# Reading a minibinder's interface with Bcer98_0913

The starting design is a 69-residue minibinder that lays two helices against Bcer98_0913, a UPF0738 protein from Bacillus cytotoxicus.

Target sequence: MQNKIQVKSVKERENALIFCAENTEIEVKELTARNHVLVDSDHLSFLYILENESSFVYVSIPHTCWEAMREAMQQDKKMFVHVNDMEIELEQLKEELEYLIRNIEGNANYGEELVSAVEKVFL

Starting design: QNNEGLSRRERREVEREEIERRIAENVKIFQELFAMYQRAGGADQEEIGQYMKIVATRIAGLLSQLAAL

Here is the predicted structure of the unmutated complex.
Amino acid sequence: MQNKIQVKSVKERENALIFCAENTEIEVKELTARNHVLVDSDHLSFLYILENESSFVYVSIPHTCWEAMREAMQQDKKMFVHVNDMEIELEQLKEELEYLIRNIEGNANYGEELVSAVEKVFL
Amino acid sequence: QNNEGLSRRERREVEREEIERRIAENVKIFQELFAMYQRAGGADQEEIGQYMKIVATRIAGLLSQLAAL
Repeated sequence: MQNKIQVKSVKERENALIFCAENTEIEVKELTARNHVLVDSDHLSFLYILENESSFVYVSIPHTCWEAMREAMQQDKKMFVHVNDMEIELEQLKEELEYLIRNIEGNANYGEELVSAVEKVFL
Repeated sequence: QNNEGLSRRERREVEREEIERRIAENVKIFQELFAMYQRAGGADQEEIGQYMKIVATRIAGLLSQLAAL
């Protein structure tokens, strides 16, 4: 939506996974990692929080990218978002996801579709 | 034998500390979302409110886990 950076595809490097996002009018050069992830059940996505002085900007990682993300996590690769010719490291994304997946497992509060997708890819 | 290198009491205490830390992290995110919510209007405010509900539900779940220790 208005403060979302939408990931569309992934690109693998030797020791990194890059989430390739659509260009945006959001000012991205002042954004820093906040090391927190939200679940967007309606879009089957994880939202990584970036921040500036006054707002959160959400990197939306849709379920279509999750298998590549799982593999990067297993290989302990760094993960970045590429947007508007910037790369921003999604610091502690692995750790935040590992914790969050444990919280989602078997938890109907996240909705059946999201829980099923998470369990299929990560569990 | 308690073969994990920690007693049952020690394992419970480690788990309690992890849950408490996660609660504190989510409370901080909720408070920042609430400040943004108060400044926002229209569709932006509604979206922030949905994220606040997600965080509140997670905090409630963590509190239940803590109480069950």

On the binder's first helix, Ile29, Leu33 and Met36 gather around target Phe56, a strand residue, while Arg22 and Glu32 form salt bridges with target Glu96 and Arg34, respectively. The second helix stretches from the target's N-terminus to its Asn109, with binder Tyr51 resting on the strands in between.

All structures and binding outcomes here are computed predictions, not measurements. Each variant makes one or two swaps in the binder and is compared with the best design so far, from which it is built.

## The first helix and the Phe56 strand

The first variant pairs M36V with T57Q, and predicted affinity decreases sharply. Binder Met36 lies against target Ser55 and Phe56, but the shorter valine makes no lasting contact. Gln57 only grazes target Asn109, where threonine was packed. Either loss could contribute, and neither swap is kept.

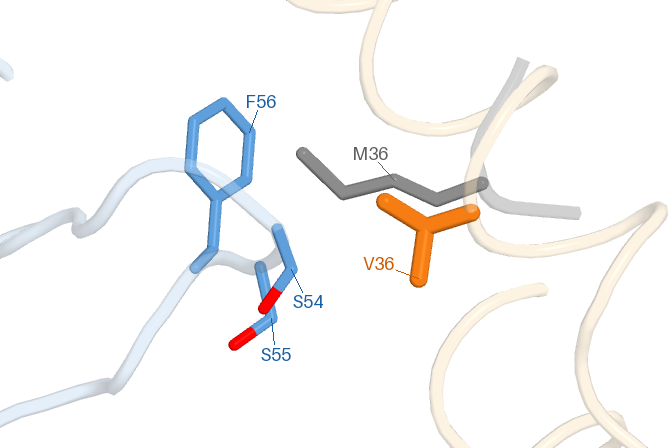
M36V near target Ser54, Ser55 and Phe56, with the old side chain in gray, the new one in orange and target residues in blue. Throughout, dashed lines are the polar contacts of just the one model drawn; the text follows the consensus of the predictions, so the two can differ.

With M36A alone, computed binding goes down. Alanine also fails to reach target Ser55 and Phe56, which suggests that methionine's long, flexible, nonpolar side chain provides useful coverage of this strand. The starting design stays.

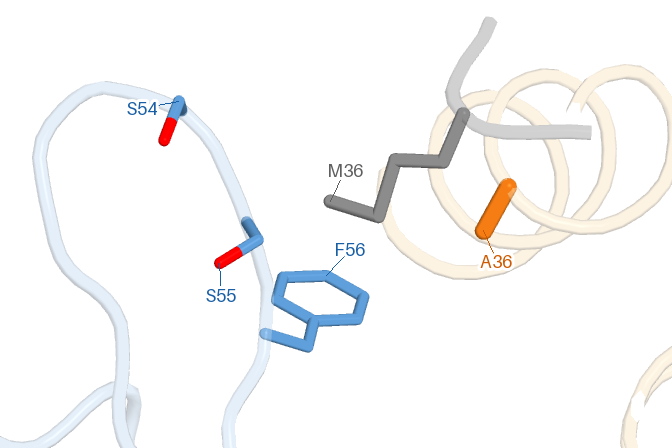
M36A beside target Ser54, Ser55 and Phe56.

## Around target Glu96 and Arg34

R22H makes the modelled interaction slightly stronger. Histidine gives up arginine's salt bridge to target Glu96 but still leans on target Tyr99, where binder Glu18 now joins it. The bridge appears dispensable, perhaps because a compact ring suits the neighboring tyrosine. His22 is carried forward.

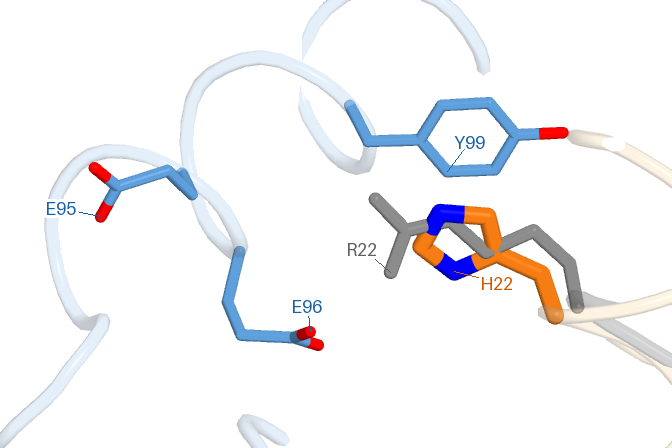
R22H with target Glu95, Glu96 and Tyr99.

Combining E32Q and R39Q leaves predicted affinity about the same. Gln32 replaces the salt bridge to target Arg34 with a hydrogen bond and stays against target Phe56. Gln39 lets go of the target's Ser54 backbone. Neither original charge looks essential, and the pair is not adopted.

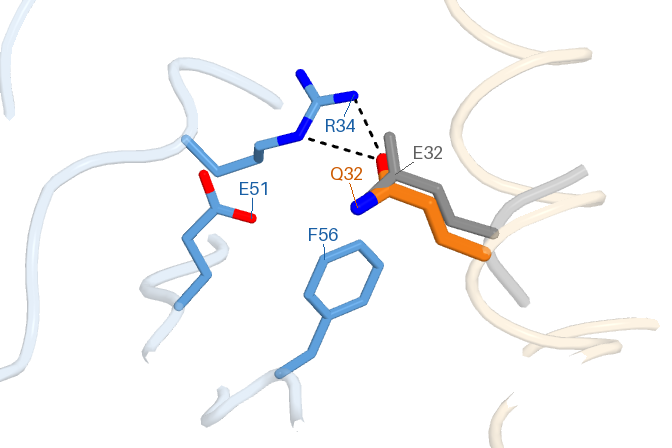
E32Q among target Arg34, Glu51 and Phe56.

Next come E25R and Q50I, and the modelled interface improves slightly. Glu25 put a negative charge beside target Glu96; arginine turns that likely repulsion into a salt bridge and also hydrogen-bonds to the target's Asn35 backbone. Binder position 50 has no stable contact before or after, so the charge reversal is the easier explanation, though it is not isolated. Both swaps are kept.

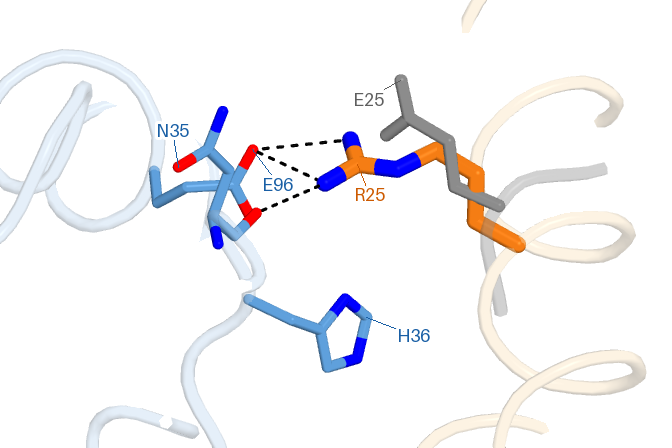
E25R alongside target Asn35, His36 and Glu96.

## The strand patch and its flanking helices

For I29L with S64T, the predicted effect is positive. Leucine keeps isoleucine's contacts with target His36, Ile49 and Phe56, and trades target Arg34 for Leu38, a more natural partner for a nonpolar side chain. Thr64 forms a hydrogen bond to target Asn109 that serine lacked. Either or both may help, and both enter the best design so far.

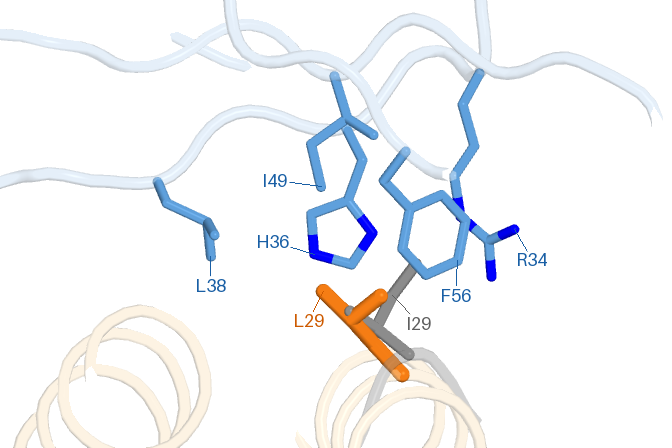
I29L amid target Arg34, His36, Leu38, Ile49 and Phe56.

After I19M, the modelled interaction gets weaker. Both side chains merely brush target Tyr99, so local contacts do not explain the result. Farther away, hydrogen bonds rearrange, and those from binder Gly61 and Thr64 to target Asn107 and Asn109 disappear. Ile19 stays.

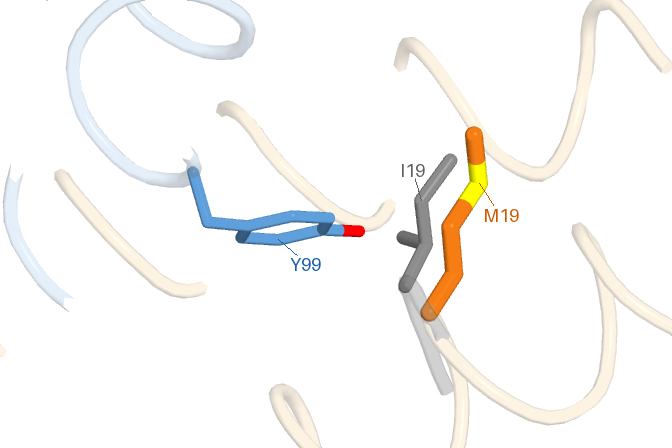
I19M next to target Tyr99.

E32W sends computed binding down steeply. Tryptophan lies against target Arg34 and Glu51, losing glutamate's salt bridge and its contact with target Phe56. Binder Leu29 also parts from target Leu38 and Ile49. Since the Gln32 variant tolerates losing the charge, the likelier problem is a bulky ring disturbing nearby packing. The swap is dropped.

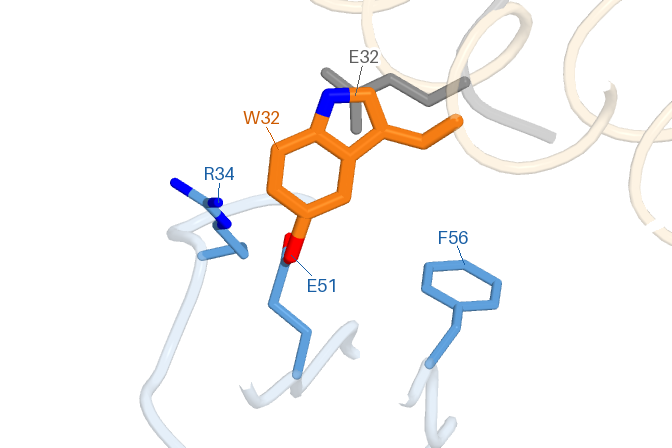
E32W with target Arg34, Glu51 and Phe56.

When L29V accompanies M36Q, the modelled interface deteriorates. The smaller valine holds on to target His36 but no longer reaches target Leu38, Ile49 or Phe56. Gln36 touches target Ser55 and hydrogen-bonds to the Phe56 backbone, in place of methionine's packing. Both swaps sacrifice nonpolar contact, a plausible shared cost, and neither is retained.

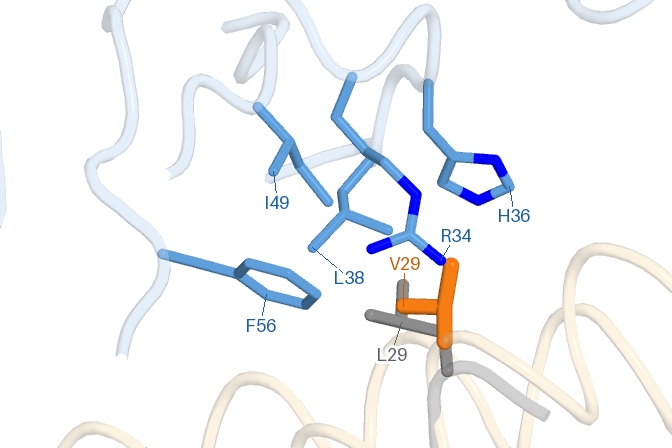
L29V facing target Arg34, His36, Leu38, Ile49 and Phe56.

## From target Tyr58 to Tyr110

Predicted affinity decreases with Y51F and I54K together. Phe51 preserves tyrosine's contacts with target Met1, Leu47 and Tyr58. Lys54 gains a salt bridge to target Asp40 but loses isoleucine's contact with target Leu38, from which binder Leu29 also withdraws. The new charge pair may not repay uncovering that leucine, although the swaps are not tested separately. Both are set aside.

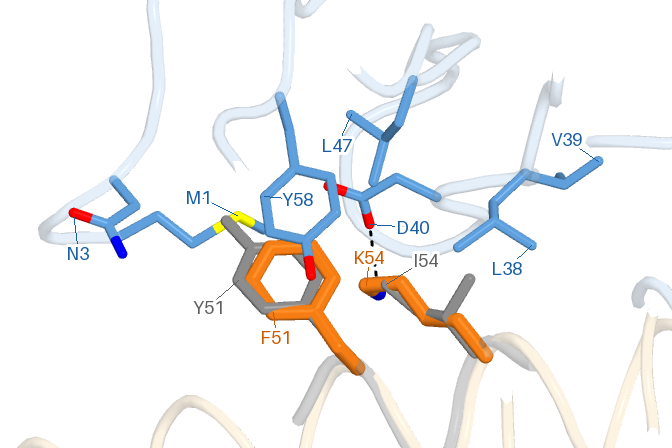
I54K and Y51F with target Met1, Asn3, Leu38, Val39, Asp40, Leu47 and Tyr58.

The predicted effect of E32A plus Y51I is roughly neutral. Ala32 still touches target Phe56 without bridging to target Arg34. Ile51 retains only target Tyr58, while binder Ala43 and Asp44 pick up contacts at the target's N-terminus that might compensate. The best design so far is unchanged.

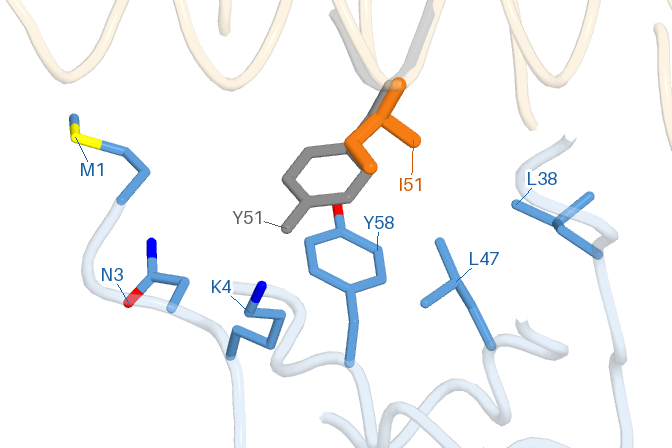
Y51I near target Met1, Asn3, Lys4, Leu38, Leu47 and Tyr58.

T57F has a negative predicted effect. Threonine nestles against target Tyr110, whereas phenylalanine finds no steady partner, and binder Leu29 again slips off target Leu38. An aromatic neighbor does not guarantee ring stacking, and this site may simply suit a small side chain. Thr57 remains.

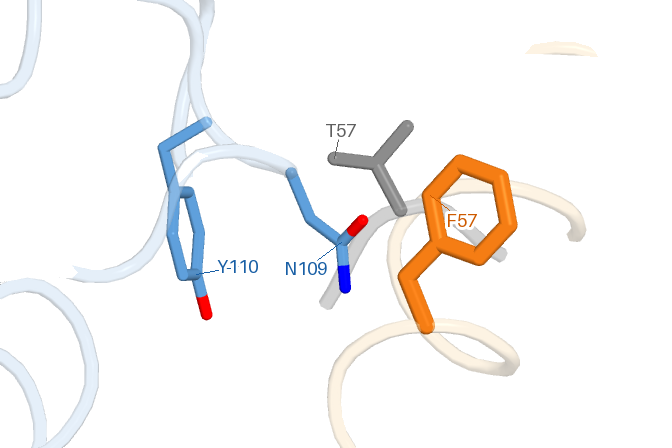
T57F beside target Asn109 and Tyr110.

## The interface margins and the Asn103 helix

With R39A, computed binding goes up slightly. By this stage Arg39 has no persistent contact with the target, and alanine has none either, so contacts offer no explanation. Alanine's preference for helices is one possible reason. The swap is carried forward.

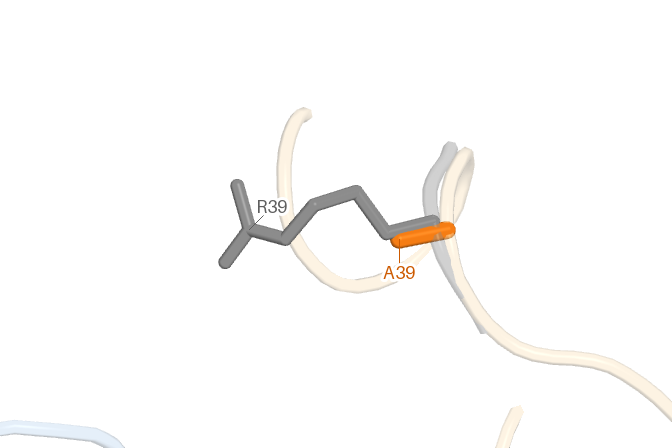
R39A on the binder, with no target residue close enough to draw.

R58Q and Q65R together leave the modelled interaction essentially unchanged. Both original side chains hydrogen-bond to target Asn103. Gln58 instead bonds to the target's Val39 backbone, staying on target Leu38 and exchanging Leu100 for Tyr110. Arg65 bonds to target Tyr99 but approaches the like charge of target Arg102. Gains and losses may cancel, and neither swap is kept.

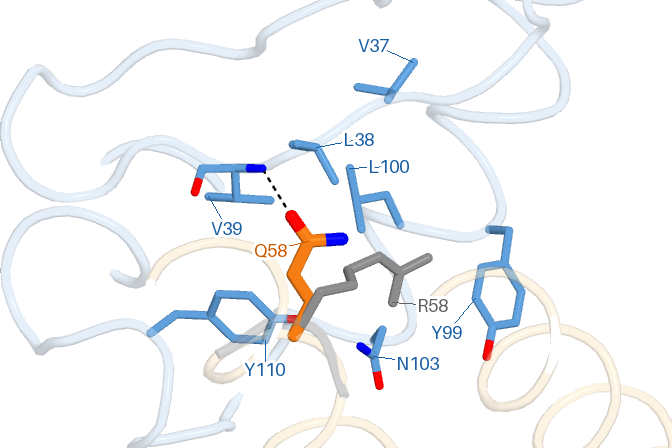
R58Q among target Val37, Leu38, Val39, Tyr99, Leu100, Asn103 and Tyr110.

## The target's N-terminus and strands

Computed binding holds about level after I50F. In the best design so far, Ile50 now rests on target Met1, and phenylalanine does the same. The larger ring seems to add little against this terminal loop, so isoleucine stays.

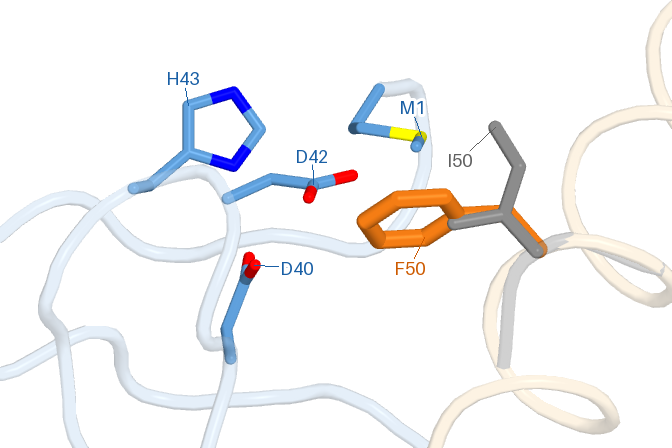
I50F with target Met1, Asp40, Asp42 and His43.

Pairing R25S with Y51V makes little difference to predicted affinity. Ser25 loses arginine's links to target Asn35 and Glu96 and only skims target His36. Val51 keeps target Tyr58 but releases Leu47. This hints that avoiding a negative charge at binder position 25 matters more than making a salt bridge. The pair is not taken forward.

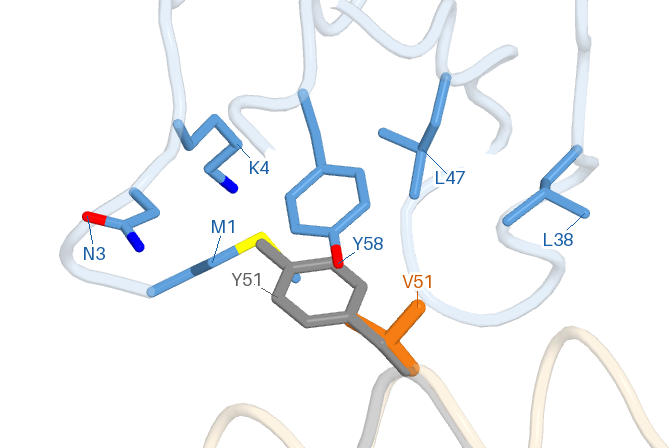
Y51V near target Met1, Asn3, Lys4, Leu38, Leu47 and Tyr58.

With M36E and T64S, the modelled interface deteriorates severely. Glu36 touches target Ser55 instead of Phe56, and Ser64 loses the hydrogen bond to target Asn109. Binder Leu29 also leaves target Leu38. A carboxylate is probably a poor substitute for methionine beside an aromatic ring, but the two swaps' shares cannot be separated. Both are discarded.

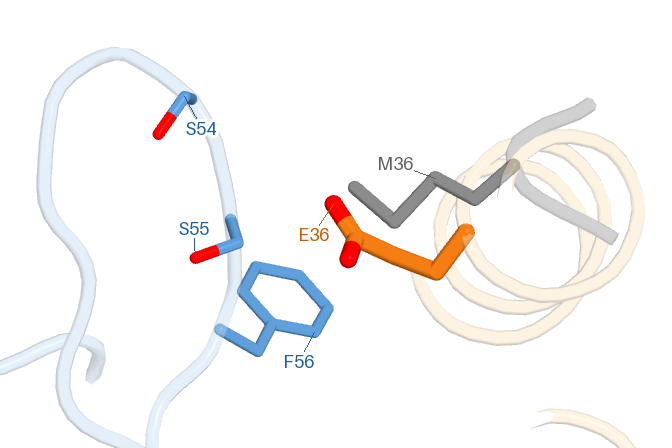
M36E alongside target Ser54, Ser55 and Phe56.

## What the target asks of a binder

The best design overall carries R22H, E25R, I29L, R39A, Q50I and S64T. Its modelled interaction is much stronger than the starting design's, and its interface is predicted with confidence.

Final design: QNNEGLSRRERREVEREEIERHIARNVKLFQELFAMYQAAGGADQEEIGIYMKIVATRIAGLLTQLAAL

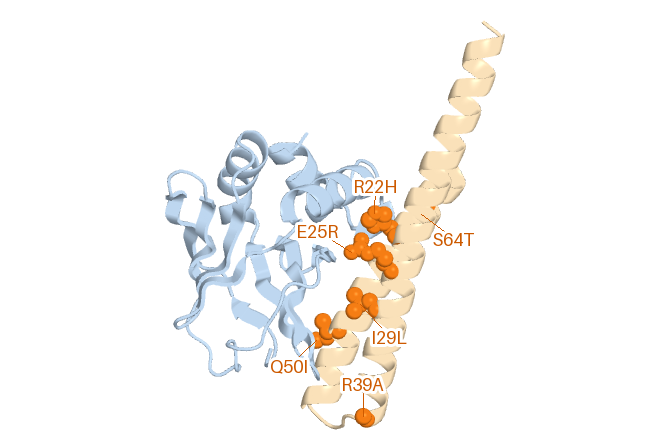
The whole final complex, with the target in pale blue, the binder in pale orange and side chains that differ from the start as orange spheres.

The predictions favor well-fitted nonpolar coverage of the target's strands, especially Leu38 and Phe56. On the binder, that means a long hydrophobic side chain at position 36, where every variant replacing methionine lowers computed binding. Leucine at 29 and isoleucine at 54 also appear to suit this surface, though that evidence comes from paired swaps.

Toward the target's helices, the models prefer binder histidine at 22 against target Tyr99, a small threonine at 57 against target Tyr110, and probably threonine at 64 for its hydrogen bond to target Asn109. Binder position 25 seems best positive or neutral, while 39 can simply be alanine. There is more latitude at 50 and 51, which accept several hydrophobic shapes, and at 32, where variants with glutamate, glutamine or alanine fare similarly.

The predictions argue against large rings at binder positions 32 and 57, short or polar replacements at 36, and methionine at 19. They also suggest caution with any swap that pulls binder Leu29 away from target Leu38, even one that brings a new salt bridge.